Substitutions in a nanobody against an HCP-like protein

The target is an HCP-like protein from Rhizophagus irregularis, possibly a single domain of it: MYTADLGHNKAQYNLALMYKDGEGVEKDYNKTFEFSKRSAEGKYYRGVLQLGICYYEGIGTSVNKQKGYELIQEAKILEKRRTK

The starting nanobody, numbered sequentially along its chain, is: QVQLQESGGGLVQAGGSLRLSCTTSGLTSSIIEVSWFRQAPGEEREFVGAIFWERGTTDYADSVKGRFTISRDNAKNTFYLQMNSLKTEDTAVYYCAALAFNRDGPEGLRDYWGQGTQVTVSS

Modelled complex:
């Protein structure tokens, strides 16, 4: 559920970014993928977006452009619902 | 607030080449993906190709694969569409678009569009 777990899912998204960019830690695309996936499971739109990017570009996972595209579209929908 | 401006359009003979540029501005925005679209008169807007920011992964519509190449110059915030082996059916207004969000203001994922540049391919 999007609203009940939002703080936790945002923290997981922020961890994904830290490992993607090497902010305070060494870059680690596997952890980028793992934390993006956890955030996306909670339907936080930025986590869903980041997971889509991971699949599209092969960040911490095998390339799957179709799944990447679908997740990016889902993120856009989730973002619009958040602001409605 | 990413602002996009296309340039490099014009008239070219079939079999020729043309390079389009998309200059981005908006230092407070995080770009996720830059895409090129095109629209011929009376047609719906058609995806041409895209490049993702993190690894530079590209993808292309089947109709342009092998002929068009997308690249970027990160130092200038400019993205290019190199169009080779042009055909009359490539005639269209070409648009660049960016998927980005503003990290310094209200949280939001945004699609930004340029104004378009005309490409005309004559036989």
């Amino acid at each position: 559920m999007y609203t009940a777990d939002l703080g936790h899912n945002k923290a997981q998204y922020n961890l994904a970014l830290m490992y993607k960019d090497g902010e305070g830690v060494e870059k680690d695309y596997n952890k980028t993928f793992e934390f993006s996936k956890r955030s996306a499971e909670g339907k936080y739109y930025r986590g869903v977006l980041q997971l889509g990017i991971c699949y599209y570009e092969g960040i911490g996972t095998s390339v799957n452009k179709q799944k990447g595209y679908e997740l990016i579209q889902e993120a856009k929908i989730l973002e619009k619902r958040r602001t409605k | 607030q990413v602002q996009l401006q296309e340039s490099g359009g014009g008239l070219v003979q079939a079999g020729g080449s043309l390079r389009l540029s998309c200059t981005t501005s908006g230092l407070t925005s995080s770009i996720i993906e830059v895409s090129w679209f095109r629209q011929a008169p009376g047609e719906e807007r058609e995806f041409v190709g895209a490049i993702f920011w993190e690894r530079g992964t590209t993808d292309y519509a089947d109709s342009v694969k092998g002929r068009f190449t997308i690249s970027r110059d990160n130092a200038k915030n400019t993205f290019y569409l190199q169009m080779n082996s042009l055909k009359t059916e490539d005639t269209a207004v070409y648009y660049c678009a960016a998927l980005a969000f503003n990290r310094d203001g209200p949280e939001g994922l945004r699609d930004y569009w340029g104004q378009g540049t005309q490409v005309t391919v004559s036989s």

All structures and binding outcomes here are computed predictions, and none comes from an assay.

1. D59->W replaces a CDR2 aspartate that hydrogen-bonds to target Y56. The variant is expected to bind far less strongly than the starting sequence, which remains the working design. No reliable pose emerges. Tryptophan is much bulkier and cannot accept a hydrogen bond as a carboxylate does, and either difference may matter.

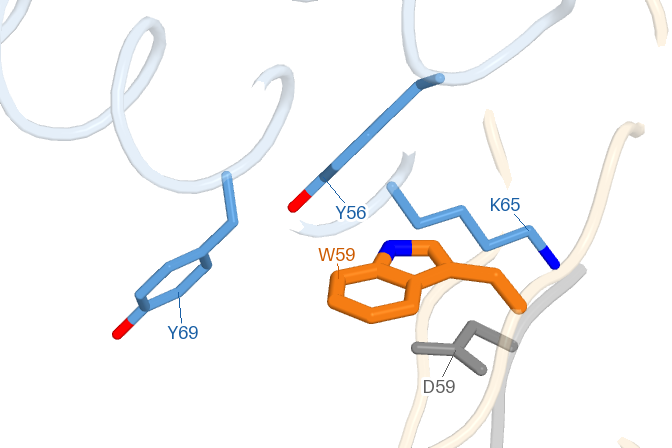
D59->W near target Y56, K65 and Y69, with the old side chain gray, the new one orange and target residues blue. Dashes in these pictures mark polar contacts in a single prediction; the text goes by what most predictions agree on, which may be fewer bonds.

2. R55->N shortens a CDR2 arginine that lies against target Y29 and E57 and hydrogen-bonds to the backbone of target E57 and G58. The sequence containing it is predicted to bind much more loosely and is dropped. Its placement is uncertain, but asparagine plausibly lacks the reach to make arginine's contacts.

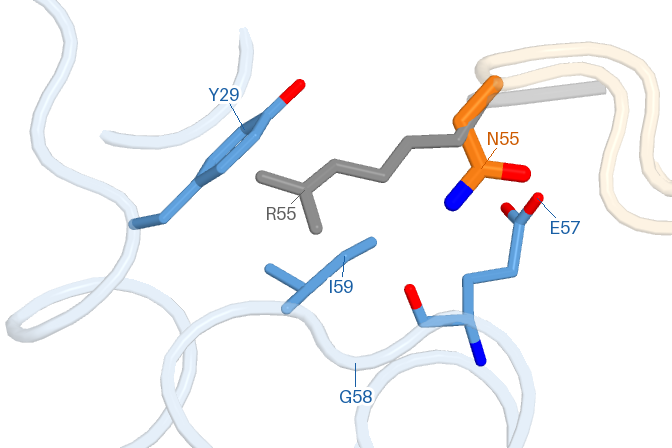
R55->N laid onto the earlier pose, with target Y29, E57, G58 and I59.

3. D59->V puts a small, branched hydrocarbon in place of the aspartate bonded to target Y56. It seems to diminish predicted affinity sharply and is not kept. The model again finds no dependable pose. Since both small and large nonpolar replacements fare badly, the loss of the carboxylate is a likelier explanation than bulk alone.

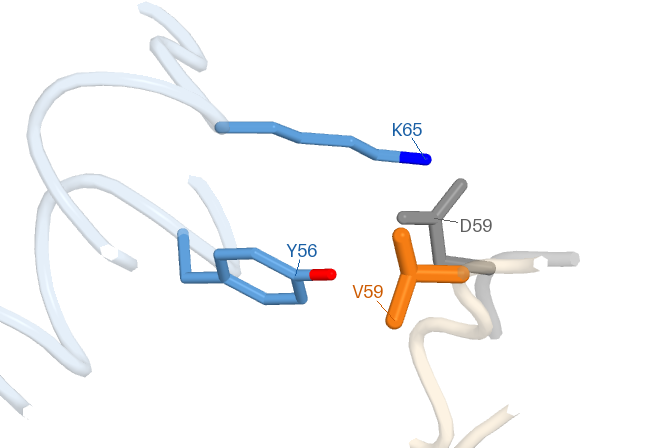
D59->V beside target Y56 and K65.

4. F101->D exchanges a CDR3 ring resting against target R46 and L49 for a short acid. The variant is predicted to bind more strongly and becomes the working design. The aspartate still touches both residues and adds a salt bridge to target R46 and a hydrogen bond to target Y45. Binder L109 also reaches target A75. Pairing with the arginine's charge appears more useful than covering it with a ring.

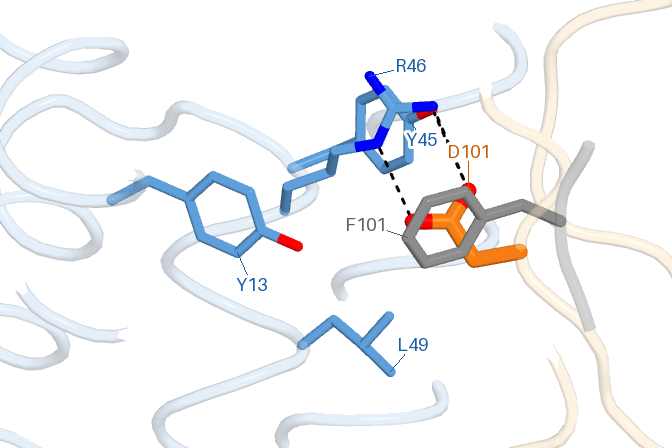
F101->D among target Y13, Y45, R46 and L49.

5. R55->P/D111->G alters both the CDR2 arginine that contacts target Y29, E57, G58 and I59 and the CDR3 aspartate salt-bridged to target K76. The sequence containing the pair is predicted to bind far more loosely and is discarded. No trustworthy pose results. Proline constrains the backbone and lacks an amide hydrogen, while glycine cannot form the salt bridge, so either substitution could be responsible.

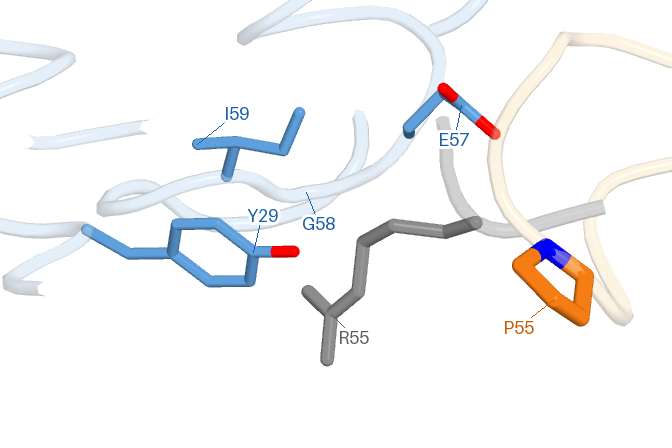
R55->P laid onto the earlier pose, with target Y29, E57, G58 and I59.

6. L109->W enlarges a CDR3 leucine nestled among target L49, A75, K76 and E79. It seems to diminish predicted affinity, so leucine stays. Tryptophan keeps those neighbors and adds target Y45 and R46, and binder E54 gains a salt bridge to target K27. However, binder D101 loses target Y45 and L49, and binder D111 loses its salt bridge to target K76. The larger ring may disturb the surrounding loop.

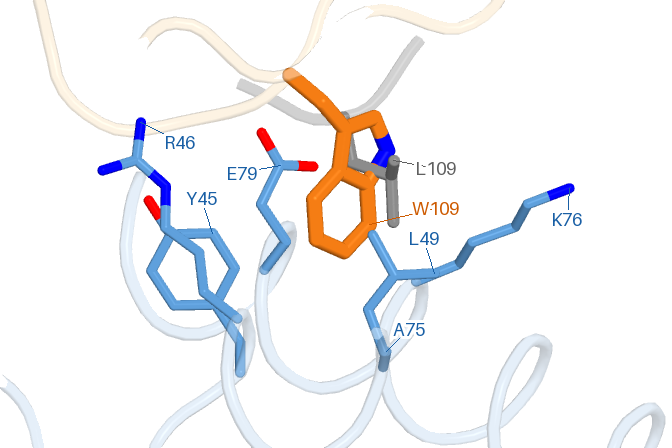
L109->W with target Y45, R46, L49, A75, K76 and E79.

7. P106->E changes a CDR3 proline that has no persistent contact with the target. The variant is expected to bind about as strongly as the working design, which is retained. The glutamate finds no lasting partner either. Binder R103 gains contact with target R46, while binder D101 and N102 lose hydrogen bonds to target Y45 and R46, respectively. These shifts may roughly cancel.

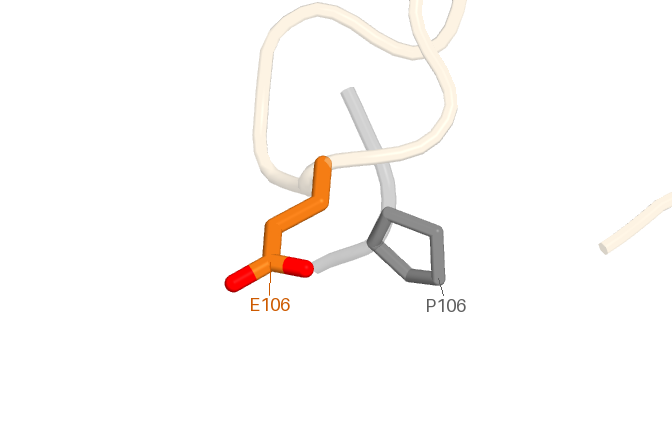
P106->E, with no target residue close enough to be drawn.

8. D101->E lengthens the binder acid that engages target Y45, R46 and L49. The sequence containing it is predicted to bind more loosely and is set aside. The salt bridge to target R46 survives, but the hydrogen bond moves from target Y45 to Y13, and contact with target L49 disappears. Binder N102 also loses its backbone bond to target R46. Charge alone seems insufficient, and the shorter acid probably seats the loop better.

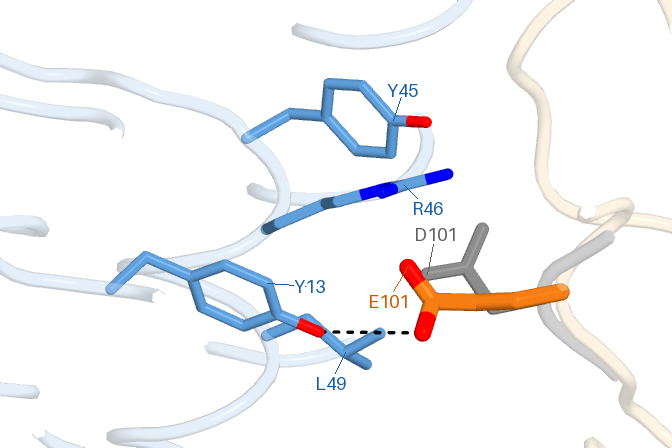
D101->E among target Y13, Y45, R46 and L49.

9. T58->A trims a CDR2 threonine whose backbone hydrogen-bonds to target K65. It seems to diminish predicted affinity greatly and is not adopted. The backbone bond persists, and the only contact lost is between binder D101 and target L49. The contacts do not explain so large an effect, though threonine may help maintain the shape of CDR2.

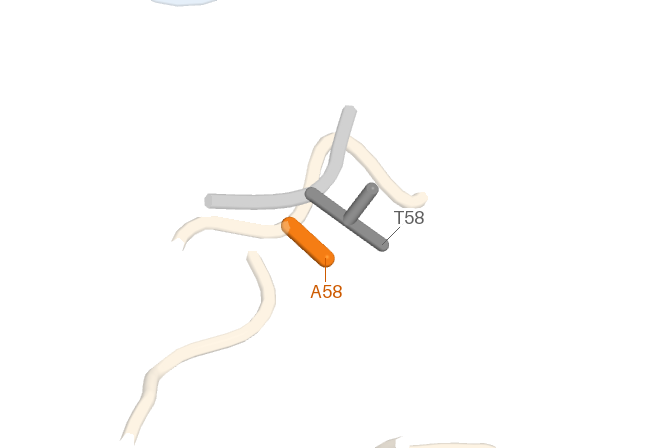
T58->A, with no target residue near enough to show.

10. L109->H puts a polar ring in place of the leucine touching target L49, A75, K76 and E79. The variant is expected to bind much less strongly, and the working design stands. Histidine hydrogen-bonds to target E79 but leaves the other neighbors, and binder E107 loses its salt bridge to target R46. New polar contacts, including binder E54 with target K27, apparently do not compensate. As with tryptophan, a rigid ring seems to fit less well than leucine.

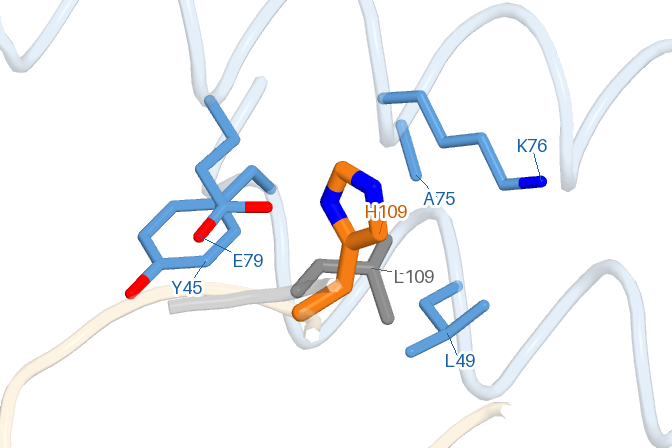
L109->H with target Y45, L49, A75, K76 and E79.

11. D101->W replaces the aspartate paired with target R46 and Y45 by a large aromatic residue. The sequence containing it is predicted to bind far more loosely and is dropped. Tryptophan touches target R46 and L49, as phenylalanine does, but forms neither the salt bridge nor the hydrogen bond. Binder E107 also loses its bridge to target R46, and binder L109 parts from target A75. This supports a preference for a compact acid at binder position 101.

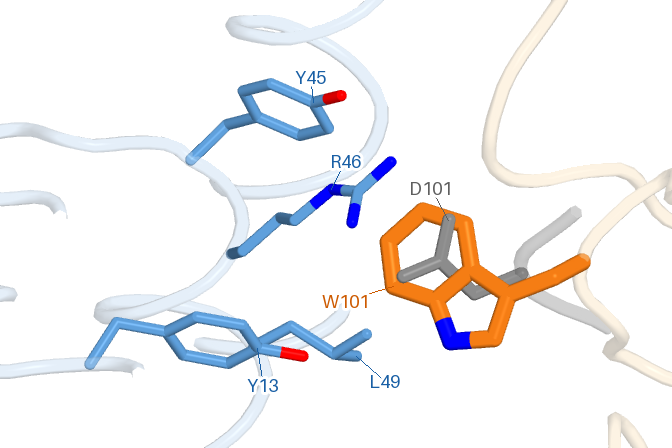
D101->W among target Y13, Y45, R46 and L49.

12. F52->P removes a CDR2 ring that sits against target Y56, E57 and I72. It seems to diminish predicted affinity severely and is not carried forward. The complex cannot be placed with confidence. Proline offers much less nonpolar surface and may also distort the backbone leading into the hydrogen-bonding stretch of CDR2.

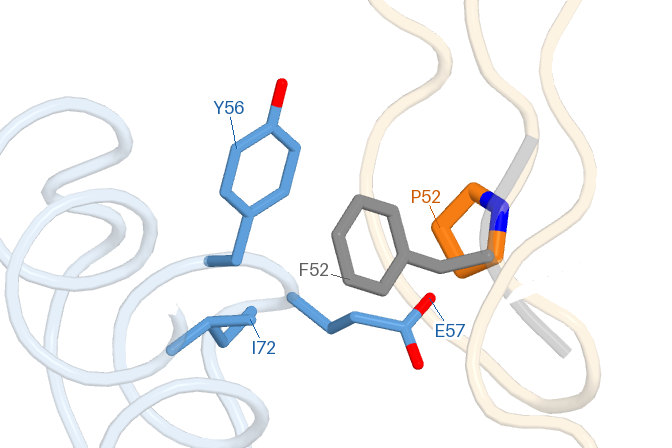
F52->P laid onto the earlier pose, with target Y56, E57 and I72.

13. G108->D/L109->G changes a CDR3 glycine that only grazes target Y45, R46 and E79, along with the leucine contacting target L49, A75, K76 and E79. The variant is expected to bind far less strongly and is discarded. There is no reliable pose to inspect. Removing the leucine side chain, restricting the glycine's backbone or placing an acid near target E79 could each contribute.

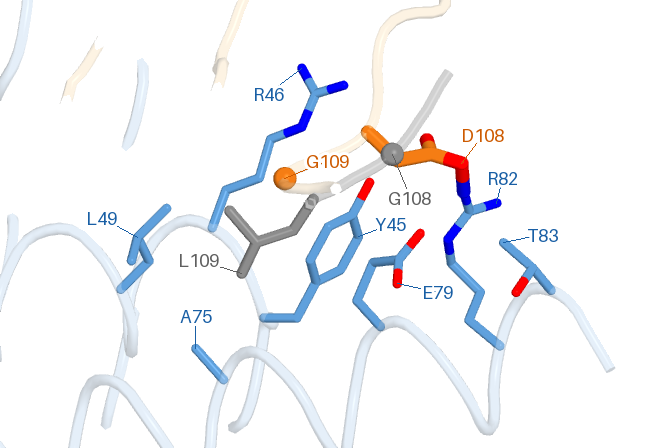
G108->D/L109->G with target Y45, R46, L49, A75, E79, R82 and T83.

14. L99->F enlarges a CDR3 leucine that touches only target K76. The sequence containing it is predicted to bind more tightly and becomes the working design. Phenylalanine keeps that contact and extends to target L49 and I72. Binder L109 shifts from target L49 toward Y45, and binder D101 loses target Y45 and L49. The ring likely fills nonpolar space that leucine leaves open, outweighing those losses.

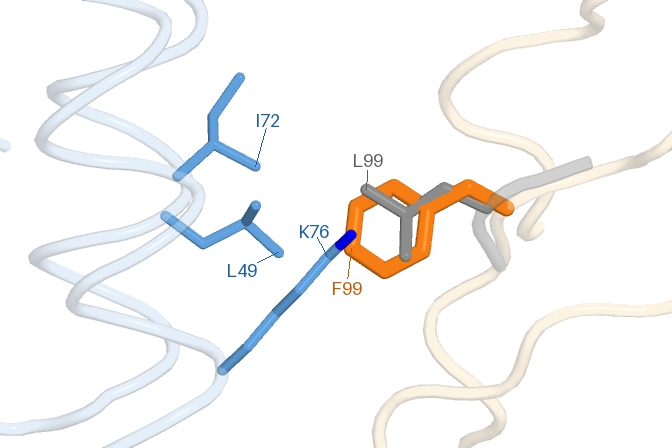
L99->F with target L49, I72 and K76.

15. G105->Q/P106->E changes adjacent CDR3 residues, neither in sustained contact with the target. The pair seems to enhance predicted affinity and joins the working design. Binder Q105 makes a backbone hydrogen bond to target R46, while binder E106 makes one to target Y45 and forms a salt bridge with target R82. Binder R103 reaches target L17, and binder E107 and G108 engage target E79. Lost are binder F99's contact with target I72 and binder E107's bridge to target R46. The loop probably settles into a new shape. P106->E alone is about neutral in variant 7, but that sequence also lacks L99->F, so neither substitution can take sole credit.

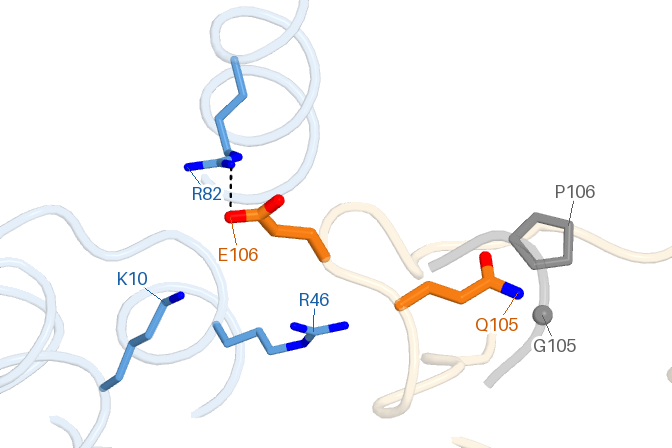
G105->Q/P106->E near target K10, R46 and R82, with the old binder laid onto the new pose.

16. F52->N/L109->W alters the CDR2 ring against target Y56, E57 and I72 and the CDR3 leucine now against target Y45, K76 and E79. The variant is expected to bind much less strongly and is not kept. The nanobody adopts a different pose, in which binder N52 has no lasting contact and binder W109 meets target L49, I53, Y56 and I72. The tryptophan may be taking over surface vacated by phenylalanine, but the effects of the two substitutions cannot be separated.

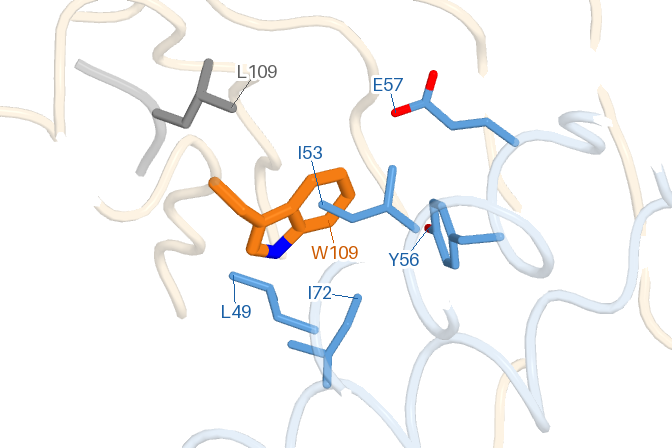
L109->W near target L49, I53, Y56, E57 and I72, with the old binder laid onto the new pose.

The best design is variant 15, which carries L99->F/F101->D/G105->Q/P106->E. It has a confidently modelled interface and is predicted to bind far more strongly than the starting nanobody.

Its sequence is: QVQLQESGGGLVQAGGSLRLSCTTSGLTSSIIEVSWFRQAPGEEREFVGAIFWERGTTDYADSVKGRFTISRDNAKNTFYLQMNSLKTEDTAVYYCAAFADNRDQEEGLRDYWGQGTQVTVSS

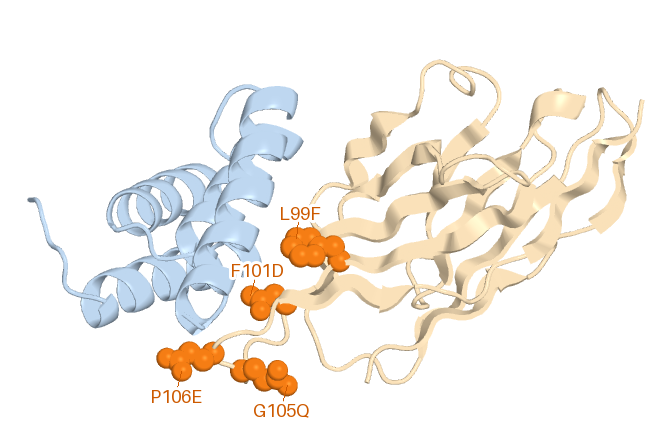
The whole final complex, with the target pale blue, the binder pale orange and side chains that differ from the start as orange spheres.

Against this target, the predictions favor a nonpolar center flanked by well-placed polar groups. In the center, binder F52 covers target Y56 and I72, binder F99 covers target L49 and K76, and binder L109 lies along target Y45, K76 and E79. Phenylalanine suits positions 52 and 99, while 109 does better with leucine than with either ring tried. Binder I32 also touches target L49 and I53 but is untested.

On one flank, the predictions favor leaving CDR2 intact. Binder residues 54 to 58 make backbone hydrogen bonds to target E57 and K65, and binder E54, also untested, pairs with target K20 and K27. The preferred side chains are a long arginine at 55, threonine at 58 and an aspartate at 59 to meet target Y56.

On the other flank, they favor CDR3 acids facing the target's arginines: a short aspartate at 101 for target R46, and glutamate at 106, together with glutamine at 105, for target R82. The changes to avoid are a ring or a longer acid at 101, nonpolar residues at 59 and proline in place of the CDR2 contact residues. Extra contacts from one side chain do not ensure a better prediction when its neighbors lose theirs.